# Nanobody variants against a TfoX N-terminal domain

The target is a TfoX N-terminal domain-containing protein from an unclassified Phenylobacterium.

Target sequence: MAWTKSPTSLVDLFELSLPDAPGLQRRKMFGYPVAFVNGHMCAGLFQDSAFARLPPALSAELVADHGARPFEPMPGRPMRAYLALPEEVVEDEARFADLLGAAYAFTAGLPPKPPKSTRSSPR

Starting nanobody, numbered sequentially: QLQLVESGGGLVQAGGSMRLSCAASGTIEFYIMGWHRQAPGKQRELVAKIMGSATDYDDSVKGRFTISRDNTKNTVYLQMNSLKVEDTAVYYCAAVPPSDLDDMYWGQGTQVTVSS

Predicted structure:
């Protein structure tokens, strides 16, 4: 595995494709663009690919139709909450925007994340 | 709930070297780890990152800074060589757990001051 910058065209597409919606926060995580809603990560970029938190039915469709797999930035350690989006899906700009909208809507519906102080004594 | 404590900062002359340490309260083996810095009046910026054995650096520090970790001590290091006045900043350790991108853990920071 390697740390490569996301291509500028992919960064621009990601930023354009994110919905302009309540509670969406654009952030950087280790230099990569990511998006949060209500304290939950809903989508982001890693190297030359995108990942998103999607409803189970939509995730299953992408697995079946496009060979999508769980997001796995560290080999052997998939992050099962997130699907790595296949290149052909991301290259379809209308489809990509629809998927990011679905990721936002799904993630916005998740239960509120407990504050860090109630989970333990975070510094 | 991972806690991070930076140490090793202080005053150093330009051209000098310094090593920062970031001690974690638990295992960091599969965490994504990094160092950020914030100079007065500027935004916090990524300096170096490590995931597994893969490392990367901001262009302003490539060839001068080295990030490393010792998983047996749950510690991440930043070796800083050929220091410049523009490296003056508060340096923060950051960690992202392998299972939860919803959290990014930060230390309190350690001041590095490079004098001419």

All structures and binding outcomes here are a model's predictions, not measurements.

## CDR2 and its neighbours

The first mutant is K49T. The binder's K49 rests against target W3 and F30 and hydrogen-bonds to the latter's backbone. In this variant, the predicted interaction weakens. Threonine still touches both rings but loses the bond, probably because it is too short. The starting design remains the template, the best design so far, on which each mutant is built.

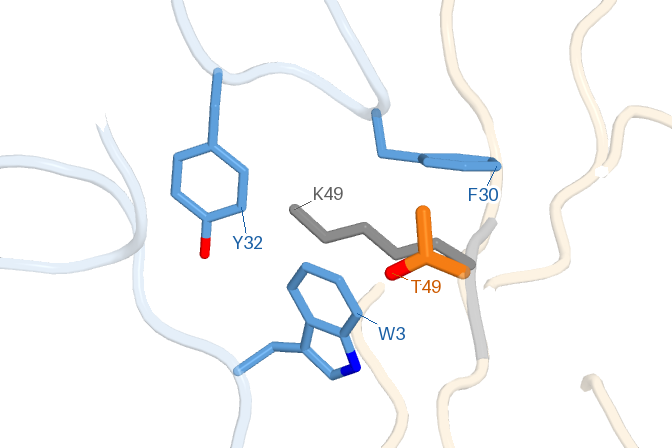
K49T beside target W3, F30 and Y32, with the old side chain gray, the new one orange and target residues blue. Only one of the repeated predictions is pictured each time, with dashes for its possible hydrogen bonds; the description keeps to bonds found in a majority of the models.

Next come I50V, M51V and A94Y. Binder M51 contacts target M1, W3, F46, P73 and M74, while I50 and A94 only graze the target. This combination is expected to worsen binding greatly. The model cannot place the binder reliably; lost methionine packing or tyrosine crowding could be responsible.

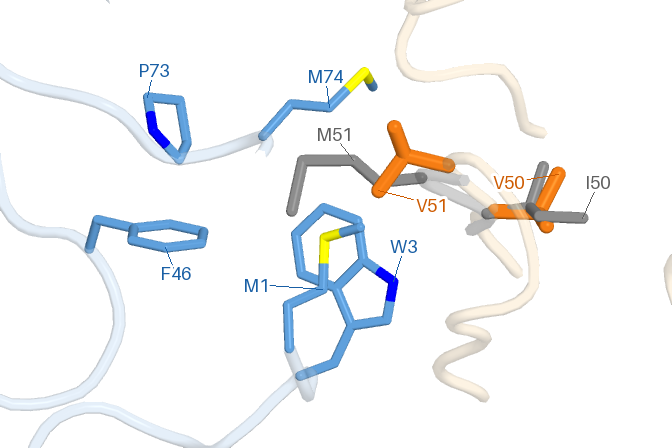
M51V and I50V, overlaid on the template's pose, near target M1, W3, F46, P73 and M74.

I32V, A54R and P97F span all three CDRs. I32 touches target W3 and F30, A54's backbone bonds to that same tryptophan, and P97 skims target M79. Where these edits are made, predicted affinity plunges. No dependable complex emerges, so the cause stays open.

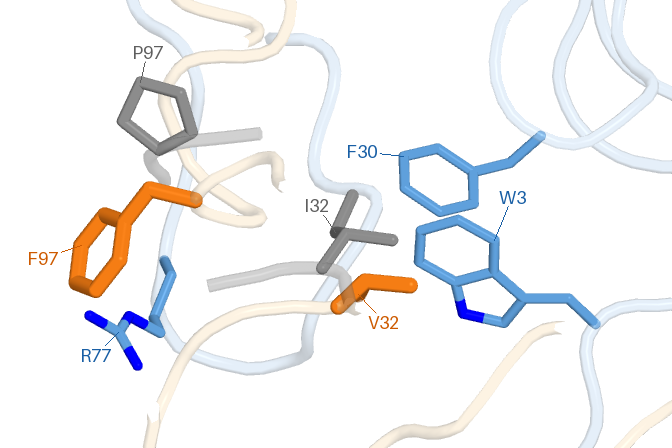
I32V and P97F with target W3, F30 and R77.

G52S and T55L alter residues with little target contact, while the accompanying D103W replaces a salt bridge to target K113. Together they sharply reduce computed binding and leave the binder's placement uncertain. A bulky tryptophan may suit this charged patch poorly, though its effect is not isolated.

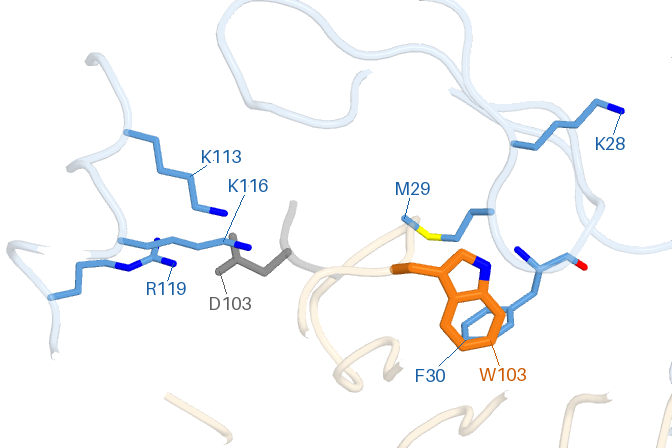
D103W, overlaid on the template's pose, near target K113, K116 and R119.

## CDR3 and the edge of CDR2

P98L changes a proline that only brushes target M79. In this variant, the modelled interaction strengthens. Leucine reaches target P73 and M74, although binder F30 loses its contact with the latter. Covering this nonpolar loop with a longer side chain plausibly explains the gain, and P98L joins the template.

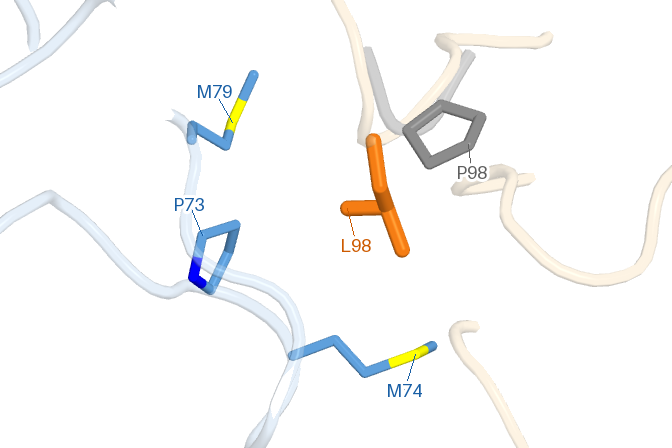
P98L with target P73, M74 and M79.

Consider L101P, at a leucine nestled among target M29, M41, F71 and M79. It is predicted to worsen binding. Proline touches target M41, M79 and Y82, and binder M104 loses its backbone bond to target K116. The compact ring probably fills the pocket less well and may also bend CDR3.

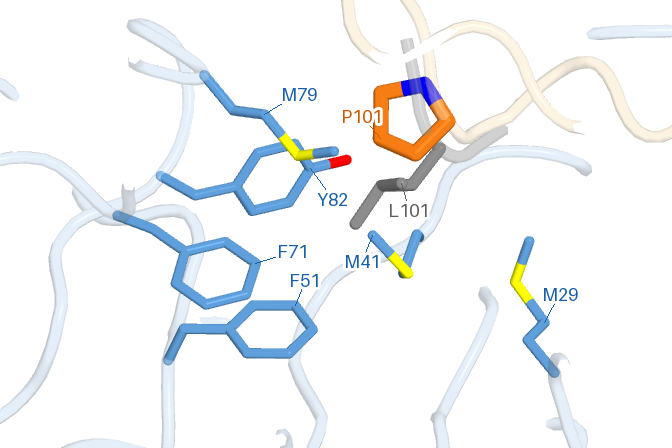
L101P among target M29, M41, F51, F71, M79 and Y82.

D56P replaces an aspartate lying against target W3. With this edit, expected affinity falls steeply, and no reliable binding position is found. Proline restricts the backbone and lacks an amide hydrogen, so it may distort this end of CDR2.

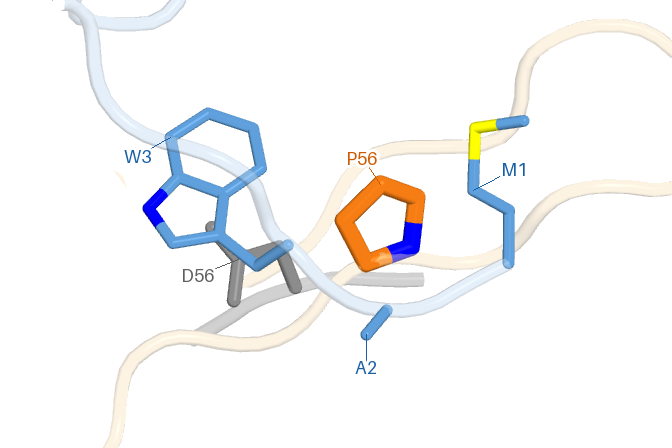
D56P near target M1, A2 and W3.

D103N neutralizes an aspartate that pairs with target K113 and leans on target K116. In this binder, it greatly boosts predicted binding and is carried forward. Asparagine gives up the salt bridge and hydrogen-bonds to K116. A neutral amide may cost less to withdraw from water, or ease repulsion from binder D102 next door.

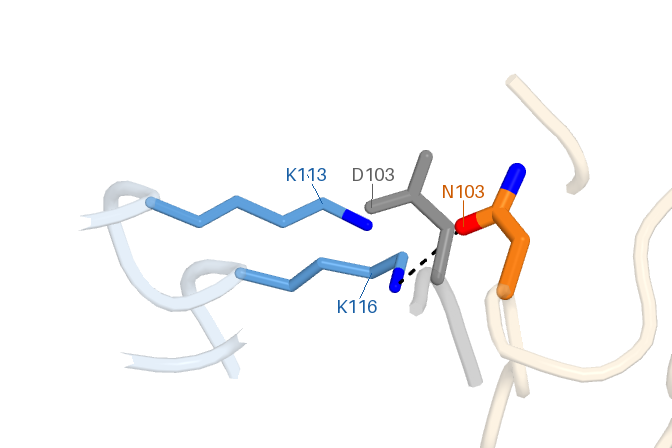
D103N with target K113 and K116.

## Around the target's F30

G34I adds a side chain where glycine scarcely meets target F30. The modelled interaction is much weaker in this variant. Isoleucine contacts the ring, but the binder shifts, and its framework residues H36 and L46 lose their hold on it. The space glycine leaves appears to help the ring settle in.

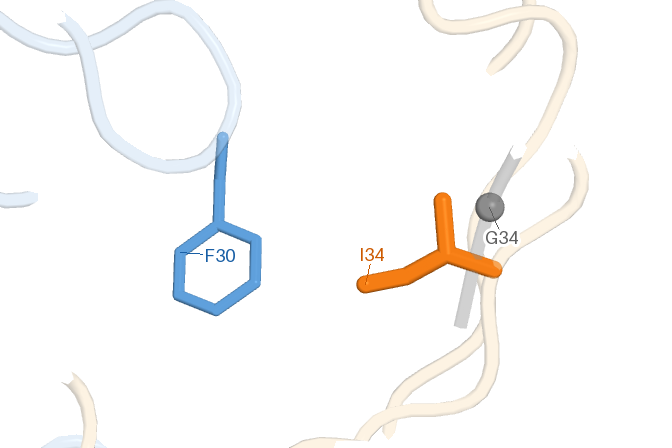
G34I beside target F30.

Consider I32Q, G34W and D102Y together. Binder I32 touches target W3, F30 and F46, G34 borders the same F30, and D102 contacts target F36 and M41 while pairing with K113. Predicted binding is far worse, with no trustworthy complex. Added polarity, crowding and the lost charge could each contribute.

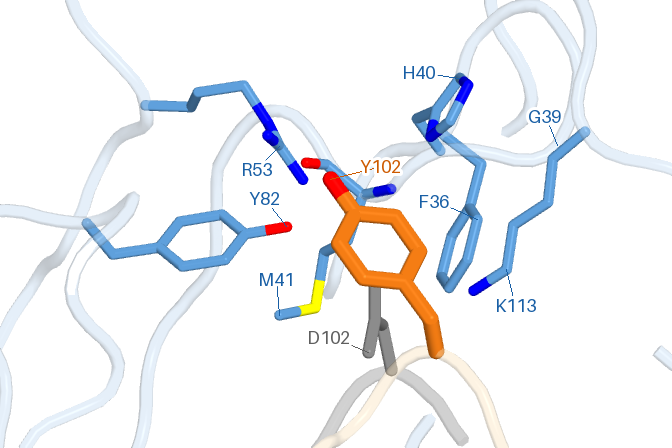
D102Y, overlaid on the template's pose, near target F36, M41, R53, Y82 and K113.

Another mutant combines I32F, in that aromatic cluster, with L101Y and Y105E. L101 sits among target M29, F46, F71, P73 and M79, and Y105 rests on target K116. Here computed affinity drops heavily. Both new rings find contacts but lose target F46, the glutamate hardly engages, and binder H36 and A94 part from target F30. The larger rings may prevent a close fit.

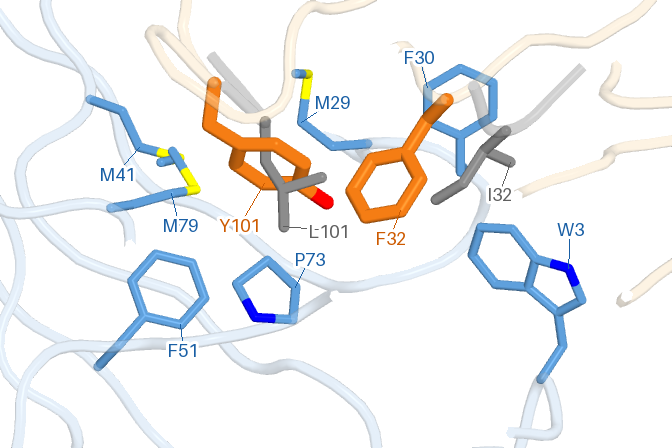
L101Y and I32F with target W3, M29, F30, M41, F51, P73 and M79.

## CDR3 and the target's basic residues

S99W, D102E and Y105F change residues that meet target R77, K113 and K116, respectively. In this binder, the trio improves predicted binding, and all three enter the template. W99 spans target M74 and R77, while F105 makes little contact. E102 keeps the K113 salt bridge, adds one to target R53, and hydrogen-bonds to target Y82 and the M41 backbone. Glutamate's extra reach is an appealing explanation, but the edits share the credit.

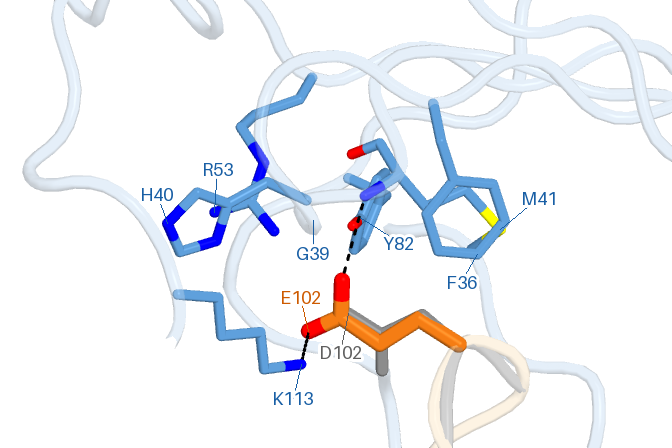
D102E among target F36, M41, R53, Y82 and K113.

W99D replaces the tryptophan lying across target M74 and R77. The computed interaction is roughly preserved, and the template keeps W99. Aspartate loses the methionine but forms a salt bridge with the arginine, suggesting that charge pairing can substitute for packing here.

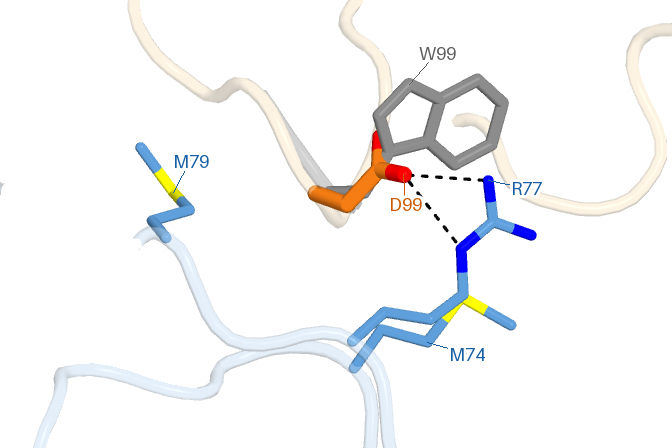
W99D with target M74, R77 and M79.

## Across the three binding loops

Consider I32Y, a lone edit to the isoleucine touching target W3, F30 and F46. It is expected to worsen binding severely. Tyrosine keeps the same partners, so the contacts do not explain the loss. Its bulk or polar hydroxyl may fit poorly.

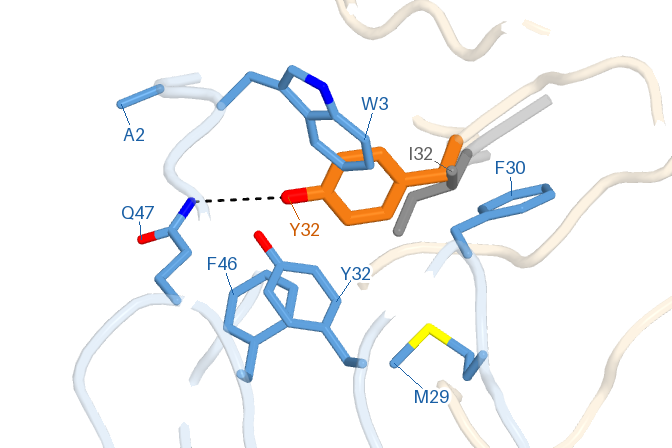
I32Y surrounded by target W3, F30, Y32 and F46.

A54S, L101F and E102D affect the binder's contact with target A2 and W3, its pocket leucine and its glutamate network. Where they are made, predicted affinity declines. Serine adds a bond to the target W3 backbone and phenylalanine packs broadly, but aspartate loses the bonds to target R53, Y82 and M41. That fits a need for reach at 102, though the other edits may matter too.

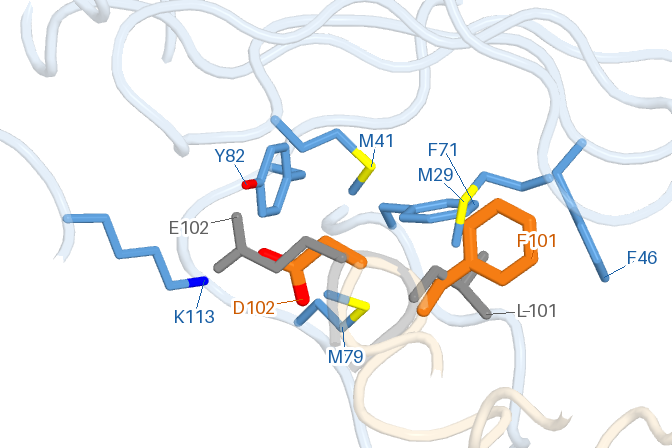
L101F and E102D with target M29, M41, F46, F71, M79, Y82 and K113.

F30Y edits the binder's own F30, which lies against target M74. It leaves modelled binding about the same and is not kept. Tyrosine holds that contact, and its hydroxyl seems to add little.

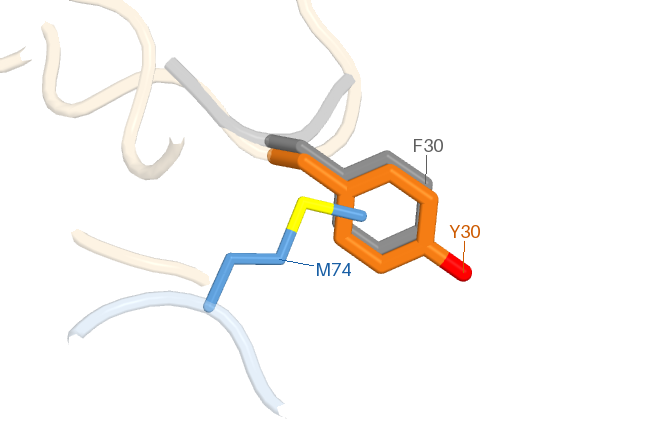
Binder F30Y beside target M74.

G34K puts a long, charged side chain in place of the glycine bordering target F30. The predicted interaction is greatly weakened, and the model finds no convincing placement. As with isoleucine and tryptophan, lack of room is a likely cause.

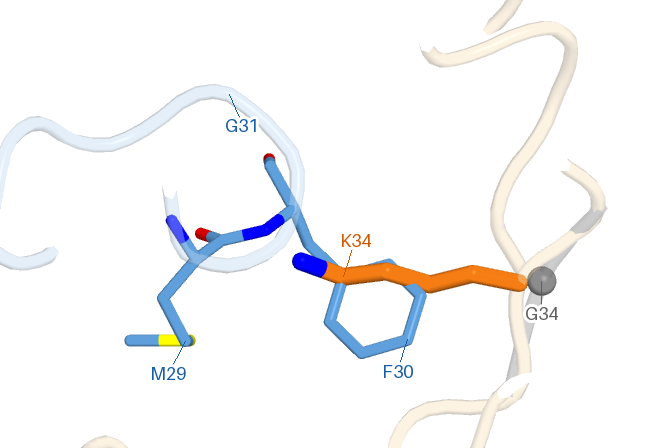
G34K, overlaid on the template's pose, near target M29, F30 and G31.

Consider T55M, at a threonine on the fringe of target W3. It tends to leave computed binding alone, so the template stands. Methionine also makes only glancing contact, which probably explains the tolerance.

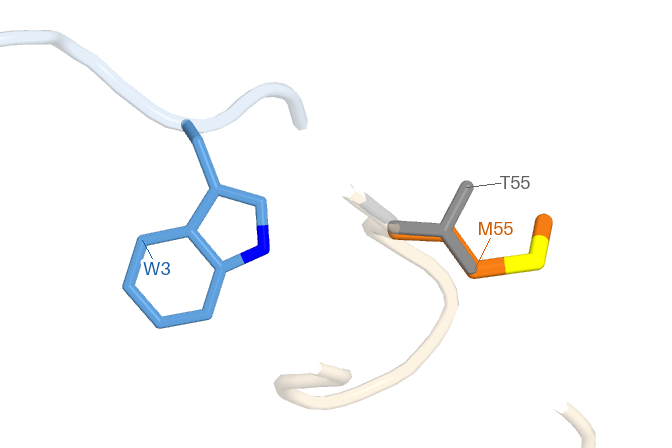
T55M near target W3.

K49R, W99E and E102W edit the lysine bonded to target F30, the tryptophan on target M74 and R77, and the glutamate paired with target R53 and K113. Together they strongly reduce predicted binding. R49 retains the backbone bond and E99 pairs with target R77, but W102 loses the glutamate's polar bonds, and binder M104 loses its bond to target K116. Position 102 is the leading suspect, though it is not tested alone.

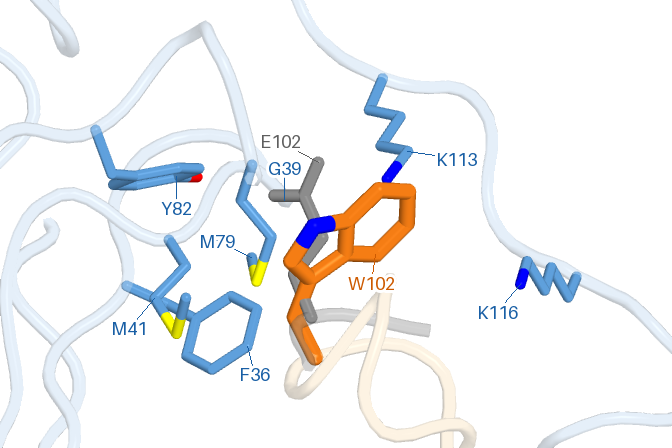
E102W among target F36, M41, Y82, K113 and K116.

## The whole interface

The best design carries P98L, S99W, D102E, D103N and Y105F, and is predicted to bind far better than the start, with a confidently modelled interface.

Final sequence: QLQLVESGGGLVQAGGSMRLSCAASGTIEFYIMGWHRQAPGKQRELVAKIMGSATDYDDSVKGRFTISRDNTKNTVYLQMNSLKVEDTAVYYCAAVPLWDLENMFWGQGTQVTVSS

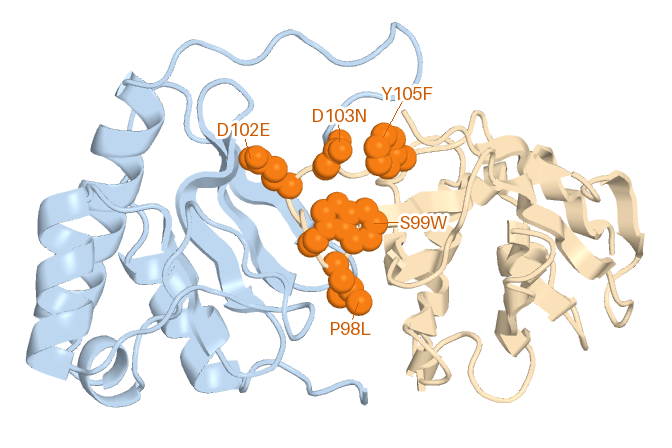
The final complex, with the target pale blue, the binder pale orange and side chains that differ from the start as orange spheres.

Around target W3 and F30, the predictions favor a snug fit: isoleucine at binder position 32, glycine at 34, and a long hydrogen-bond donor such as lysine at 49. Binder H36, L46, M51, A54 and D56 complete this surface.

In CDR3, they favor leucine at 98 against target M74 and leucine at 101 in the hydrophobic pocket. Neutral asparagine is preferred at 103. Glutamate appears to suit 102, where it reaches target R53 and K113, although that evidence comes from combined edits.

Binder positions 30, 55 and 99 tolerate the single substitutions tried. The predictions argue against proline at 56 or 101, bulk at 34, tyrosine at 32 and, less certainly, aromatic rings at 101 through 103.